# Substitutions in a minibinder against a DUF123 domain-containing protein

A phenylalanine near the target's N terminus stood out in the binding site, surrounded by side chains from both a strand and a helix of the binder. The target was a DUF123 domain-containing protein from Chlorobiaceae, possibly a single domain of it, and the binder was an 81-residue minibinder.

Target sequence: MQFRAMQYTIFGQNSRQGSYILLINLDRAIKVAFGKFRKSEPLELQPSHYLYVGSALGSAKGRFPLASRLLRHASRSDSKPPHAIRSALLELFMSWGYRAPASRGDKKLHWHIDFLLDREEAELAHVFIFPGAERIEARLAATLAAMPETTPVADRLGAQDAAAGTHLFRIDKLEPLLPCLEKAMPDLIRQG

Starting design: EIPVTRTLPLQKGRFVARVSIDPDGRTSLVVRAPDGRASRRETARFLRENWPEIERIARAFARRHGAPLVLSAEVERALAE

In silico complex, binder last:
């Protein structure tokens, strides 16, 4: 029995809400229709690493939007096996006070990124978590867009999300990613 | 400074051996069942049965990031006979 070694990185302290970057590994070329984006035209994605920026904000009593959203991203529809990192994320969020719902429904694909994450060829390899109430999603997307190693997958992909500024990028080299995020954090927090 | 925690969760069966580089520059190791229902005895057994692989991976992660591995008293007790 072999250990599974996906990672996560937390920028800050625990919180029930926050923003995140998903690092998605795609091991072969696929065609994906992102819901109704571009009239459901399939986009061809090459084998590579992909970055998705999102947020799960809200302070409503009894809600834990960060855990709910990330555990949903780590799930697949139609009884397909979840992403390997899901158990680790569940352990993390339970340590922050998350309580999983008693009933389990099938995942319904809604966000554009759902259509990629639902593919068995796609694996959620790393989650970068930015706990907190500050709305930093657009600044995170701008930070990624400024990296020479990234390329947007398509203009306005993710524009149908309720949170403005969701984006999907391909990244050619992973090594600069964490240092880039660490350097950007002071400015991300200071800018209100 | 903004604290950054880097975590390598080692998942096997219903257990996670969470290896983290804490903001203070130390590497910590915690073993949990995500549903919270494993006994102390079951957790200790998992740790002892898998320790050679867990230790090798945890020390490599610690060395790669320049952060000494610090075992908790709970982990040290579970490894002692």

All structures and effects described here came from computation, and none was measured experimentally.

In the starting design, the binder's first strand and the loop before it paired with the target's backbone from R4 to G12. Binder L10, K12, F46, N50, E53 and I54 gathered around the phenylalanine, target F3. At the other end of the strand, binder I2 and V4 lay against target F11, while binder R18, R32 and P34 met the target helix carrying E91. Each mutant was made from the best design so far and compared with it.

## L to D at position 8

The L to D mutant at position 8 was predicted to perform far worse than the starting design. Binder L8, in the first strand, had rested against target Q7, and with aspartate no reliable complex was obtained. Aspartate is short, charged and a poor strand former, so it may have disturbed both the packing and the strand.

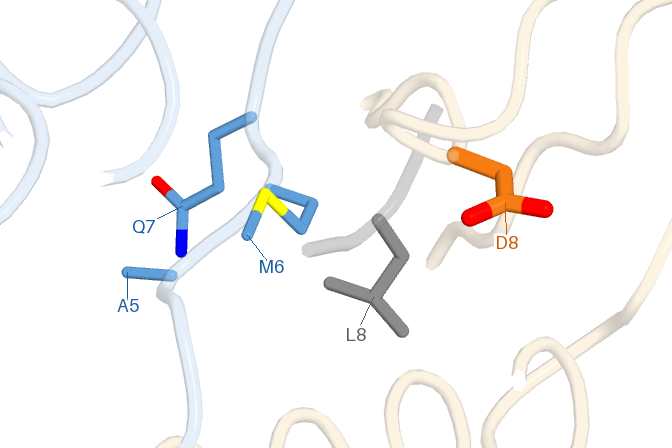
L to D at position 8, with the old side chain in gray, the new one in orange, and target A5, M6 and Q7 in blue. These views use one predicted model apiece and draw its polar contacts as dashes; the text counts only contacts that most of the models share.

## Q to V at position 11

With Q changed to V at position 11, modelled binding was far looser. Binder Q11, in the first strand, had formed a backbone hydrogen bond with target R4, but the mutant could not be placed with confidence. Valine can make the same bond, so that contact did not explain the loss.

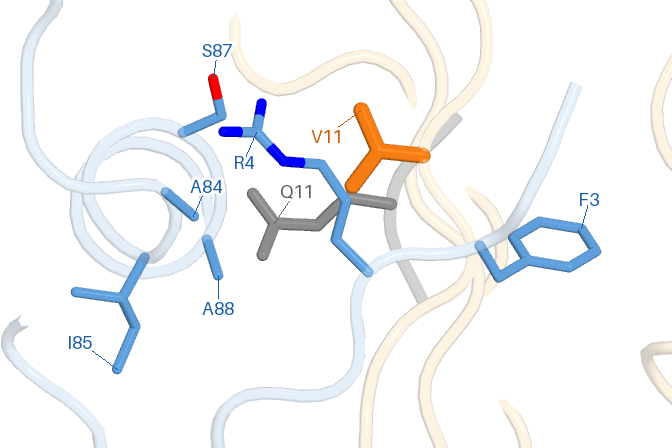
Q to V at position 11, overlaid on the earlier pose near target F3, R4 and I85.

## P to Y at position 3

Substituting P to Y at position 3 was predicted to lower binding sharply. Binder P3, in the opening loop, had lain against target G12 and shared a backbone hydrogen bond with it. The mutant had no well-defined binding mode, perhaps because tyrosine added bulk and removed proline's restraint on the backbone.

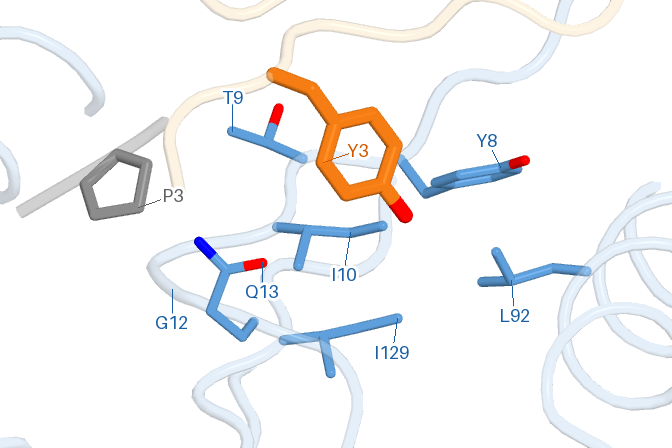
P to Y at position 3, overlaid on the earlier pose near target I10, G12 and Q13.

## R to Y at position 18

The R to Y mutant at position 18 performed far worse in the predictions. Binder R18, on the second strand, had packed against target E91 and formed a salt bridge with it. Neutral tyrosine cannot supply that charge pairing, which may be why the mutant's placement became uncertain.

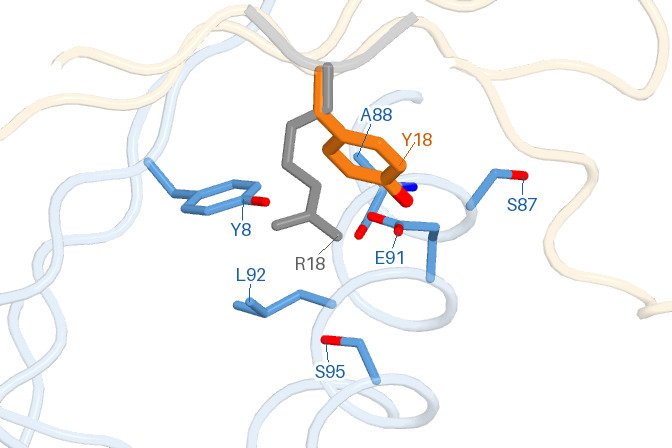
R to Y at position 18, overlaid on the earlier pose near target Y8, A88 and E91.

## T to I at position 7

With T changed to I at position 7, binding was expected to be on par with the starting design. This strand residue kept its backbone hydrogen bond and packing with target Y8 and now also reached target I10. Elsewhere, binder I57 gained contact with target F3, but binder K12 lost its hydrogen bond to target M1 and binder P34 left target L90. Gains and losses may have cancelled, and T7 was retained.

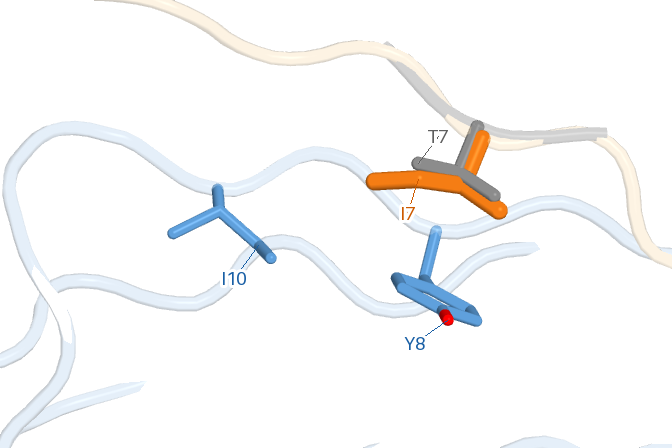
T to I at position 7, beside target Y8 and I10.

## E to A at position 53

Substituting E to A at position 53 greatly lowered predicted binding. Binder E53, in the first helix, had lain against target F3, and the mutant gave no dependable complex. Alanine lacks both glutamate's reach and its charge, and either might have mattered.

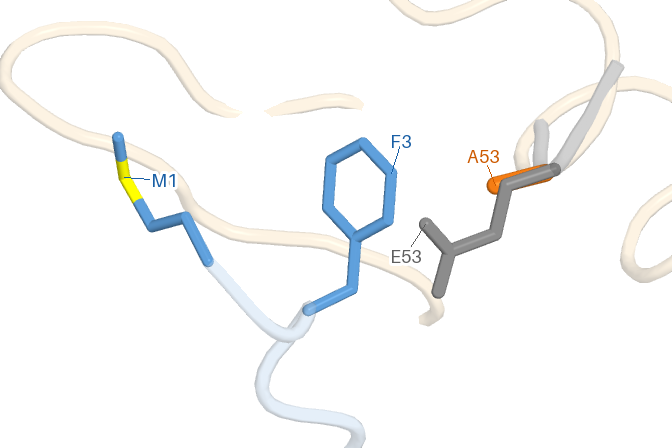
E to A at position 53, overlaid on the earlier pose near target M1 and F3.

## I to V at position 2

The I to V mutant at position 2 was predicted to perform better than the starting design and became the best design so far. In the opening loop, binder V2 contacted target F11 and I189, as isoleucine had. The smaller branched side chain may have fitted this hydrophobic patch more comfortably, although the unchanged contacts offered no direct explanation.

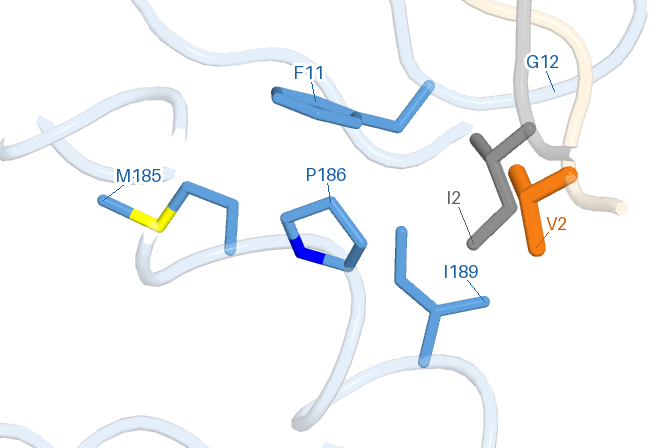
I to V at position 2, beside target F11, M185 and I189.

## I to K at position 54

With I changed to K at position 54, computed binding was far looser than for the best design so far. Binder I54, in the first helix, had formed part of the wall around target F3. The mutant could not be positioned reliably, plausibly because a charged group was costly to bury beside the ring.

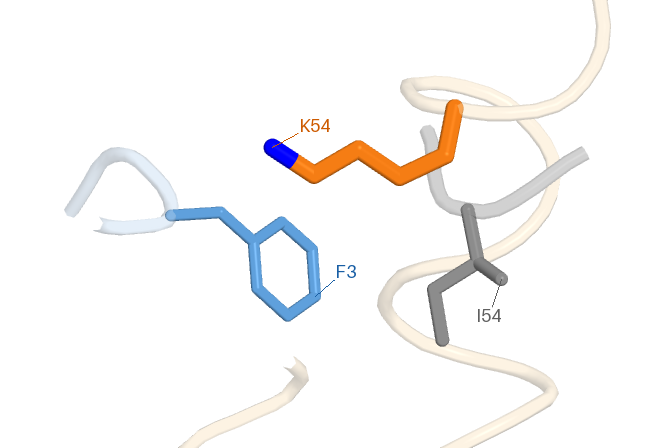
I to K at position 54, overlaid on the earlier pose near target F3.

## T to A at position 7

Substituting T to A at position 7 was predicted to lower binding. Binder A7 still hydrogen-bonded to the backbone of target Y8 and packed against it. Binder V2, R6 and R18 gained contacts with target M185, L178 and Y8, respectively, while binder V16 lost target E91. These shifts did not clearly explain the decline. Because isoleucine had been tolerated, the position may prefer a β-branched side chain, which suits a strand.

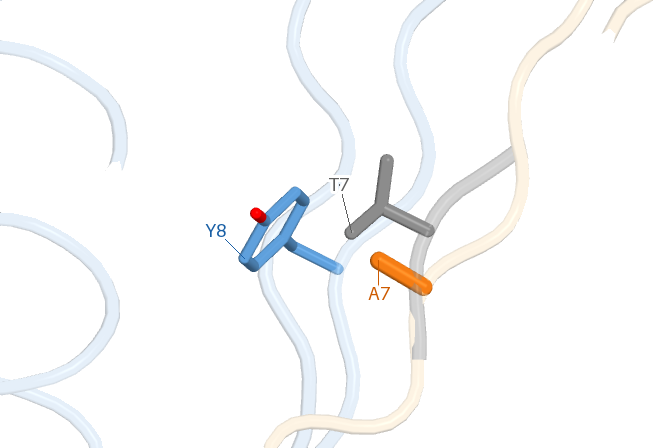
T to A at position 7, beside target Y8.

## I to V at position 57

The I to V mutant at position 57 was computed to perform worse than the best design so far. Binder I57, in the first helix, had only grazed target F3, and valine made no consistent contact with the target. The missing carbon may have helped close the edge of the F3 pocket or support the binder's own core.

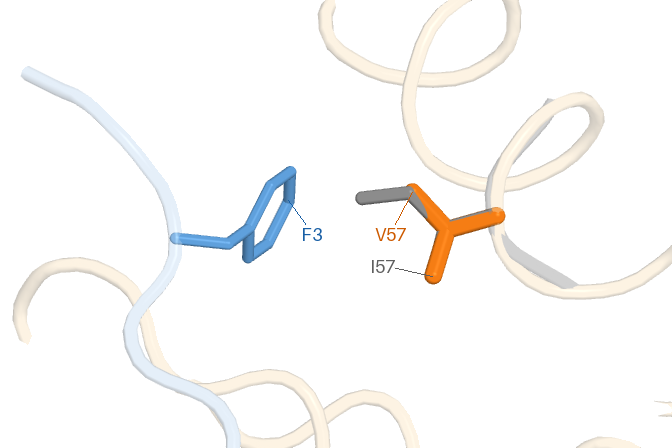
I to V at position 57, near target F3.

## P to G at position 3

With P changed to G at position 3, binding was expected to be far looser. Glycine lost both the backbone hydrogen bond and the packing with target G12. The binder also shifted on the target, and its V16 parted from target E91. Since a very small residue fared poorly too, excess bulk could not be the whole problem at this position.

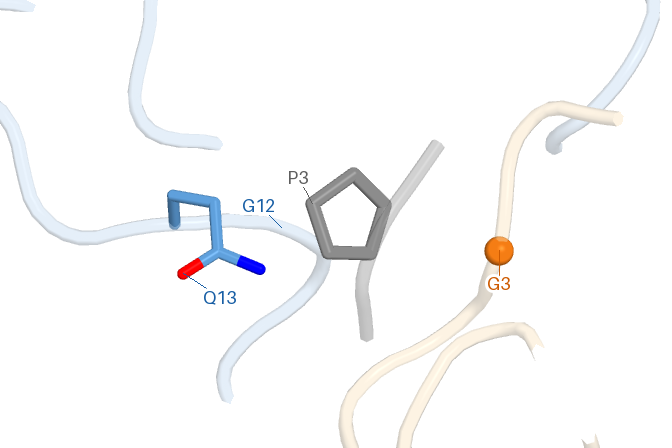
P to G at position 3, near target G12 and Q13.

## P to Q at position 3

Substituting P to Q at position 3 steeply lowered modelled binding. Where binder P3 had held target G12, glutamine left the whole complex poorly defined. Aromatic, tiny and polar replacements had now all been costly, suggesting that proline's ring shaped the loop for this contact.

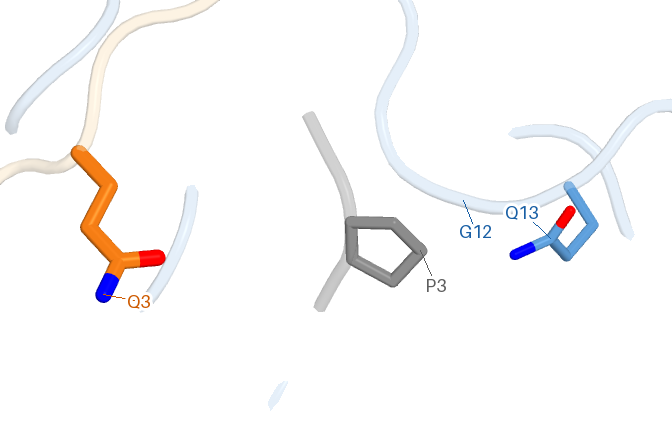
P to Q at position 3, overlaid on the earlier pose near target G12 and Q13.

## E to L at position 53

The E to L mutant at position 53 was predicted to perform far worse than the best design so far. Leucine might seem a natural partner for target F3, which binder E53 had contacted, yet no trustworthy arrangement emerged. Taken with the alanine mutant, this suggested that glutamate's charge or polarity mattered, although its contacts did not show how.

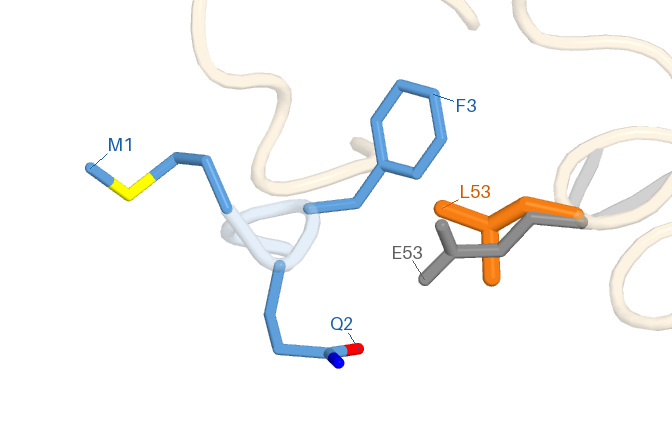
E to L at position 53, overlaid on the earlier pose near target M1, Q2 and F3.

## R to Y at position 32

With R changed to Y at position 32, predicted binding was far looser. Binder R32, on the third strand, had lain against target E91, and the mutant had no clear placement. As at position 18, a flexible, positive side chain probably suited this acidic neighbour better than a neutral ring.

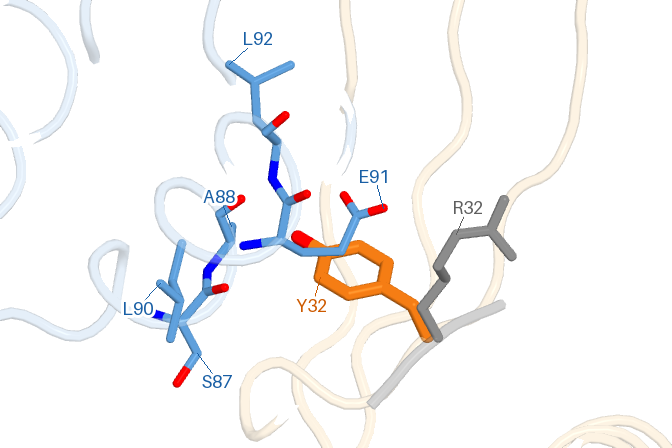
R to Y at position 32, overlaid on the earlier pose near target S87, L90 and E91.

## P to L at position 9

Substituting P to L at position 9 was predicted to raise binding, and L9 was carried forward alongside V2. Binder P9, in the first strand, had contacted target M6, Y8 and A88. Leucine kept these partners, reached target I85 and added a backbone hydrogen bond with target M6. Proline has no amide hydrogen to donate, so leucine probably filled a gap in the strand pairing while extending the hydrophobic packing.

Elsewhere, binder T5 and L10 gained packing with target I10 and A5, respectively. Binder V16 and R18 lost packing with target E91, as did binder P34 with target L90.

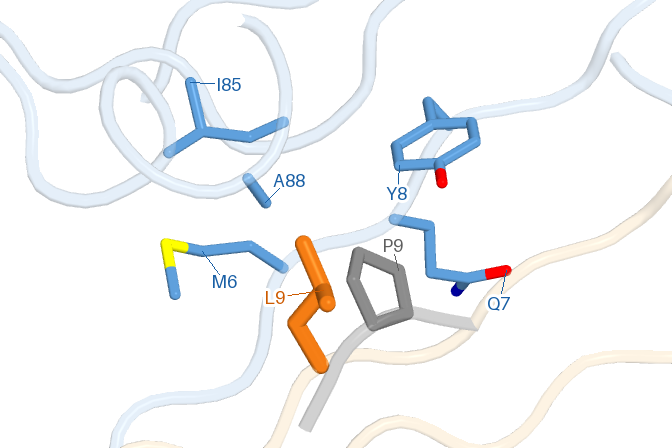
P to L at position 9, beside target M6, Y8, I85 and A88.

## R to Y at position 6

The R to Y mutant at position 6 was predicted to perform on par with the best design so far. Binder R6, in the first strand, had formed a salt bridge with target E182. Tyrosine hydrogen-bonded to that glutamate instead and lay against target T9 and L178. The new contacts apparently offset the lost charge pair, and R6 was kept.

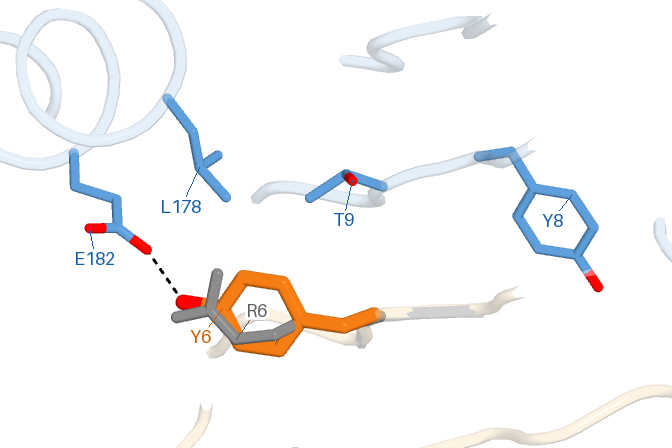
R to Y at position 6, beside target T9, L178 and E182.

## F to Y at position 61

With F changed to Y at position 61, modelled binding was about as tight as before, and F61 stayed. Either ring, in the binder's first helix, only brushed target Q7, so the added hydroxyl seemed to contribute little at the interface.

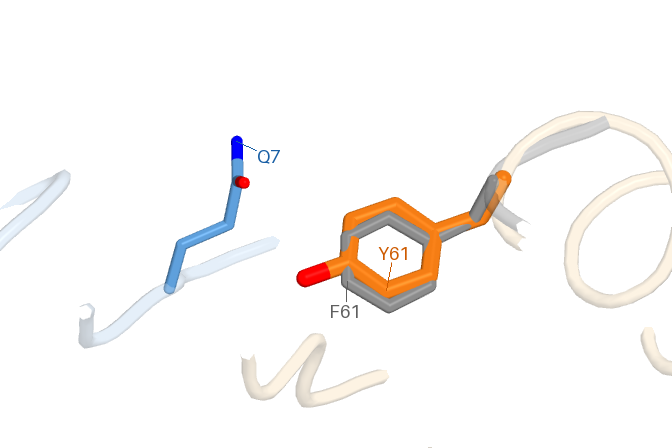
F to Y at position 61, near target Q7.

## T to W at position 5

Substituting T to W at position 5 was predicted to leave binding intact, and the change was not adopted. Both residues, in the binder's first strand, made a backbone hydrogen bond with target I10 and packed against it. The large indole found no new partner, suggesting that the backbone did much of the work here.

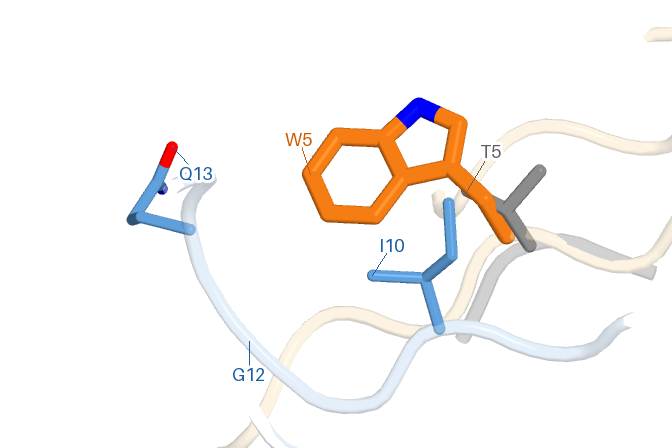
T to W at position 5, beside target I10, G12 and Q13.

## The final design

The best design overall carried two substitutions, I to V at position 2 and P to L at position 9. It was predicted to perform far better than the starting design, and its interface was modelled with confidence.

Final design: EVPVTRTLLLQKGRFVARVSIDPDGRTSLVVRAPDGRASRRETARFLRENWPEIERIARAFARRHGAPLVLSAEVERALAE

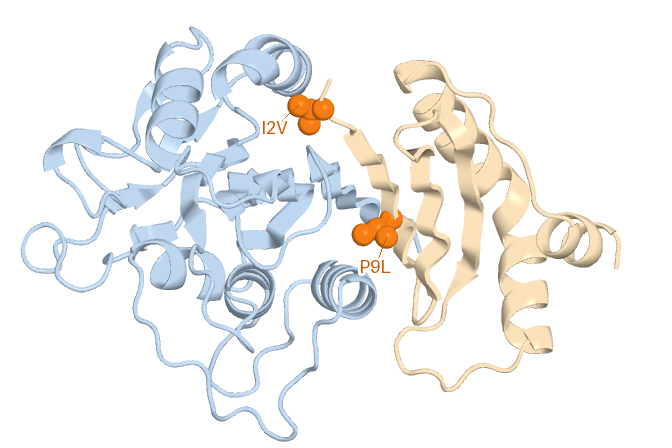
The final complex, with the target in pale blue, the binder in pale orange, and the substituted V2 and L9 side chains as orange spheres.

## What the target wanted from a binder

The predictions favored backbone pairing along target R4, M6, Y8, I10 and G12, supplied by binder positions 11, 9, 7, 5 and 3. Position 9 did better with leucine, which offered both a backbone hydrogen bond donor and a hydrophobic side chain reaching target I85. Valine was preferred to isoleucine at position 2, against target F11 and I189. Binder P3, L8, Q11 and a β-branched residue at position 7 were worth keeping.

Around target F3, the predictions favored hydrophobic I54 and I57 together with E53 on the binder. Binder L10, K12, F46 and N50 completed this pocket but were not varied. Opposite target E91, they favored binder R18 and R32, both of which formed salt bridges in the final model. Positions 5, 6 and 61 accepted the aromatic residues tried, without gain.

The changes to avoid, according to the predictions, were replacing binder P3, putting charge at position 8 or 54, shortening position 7 or 57, placing valine at position 11, making position 53 nonpolar, and trading either arginine facing target E91 for tyrosine.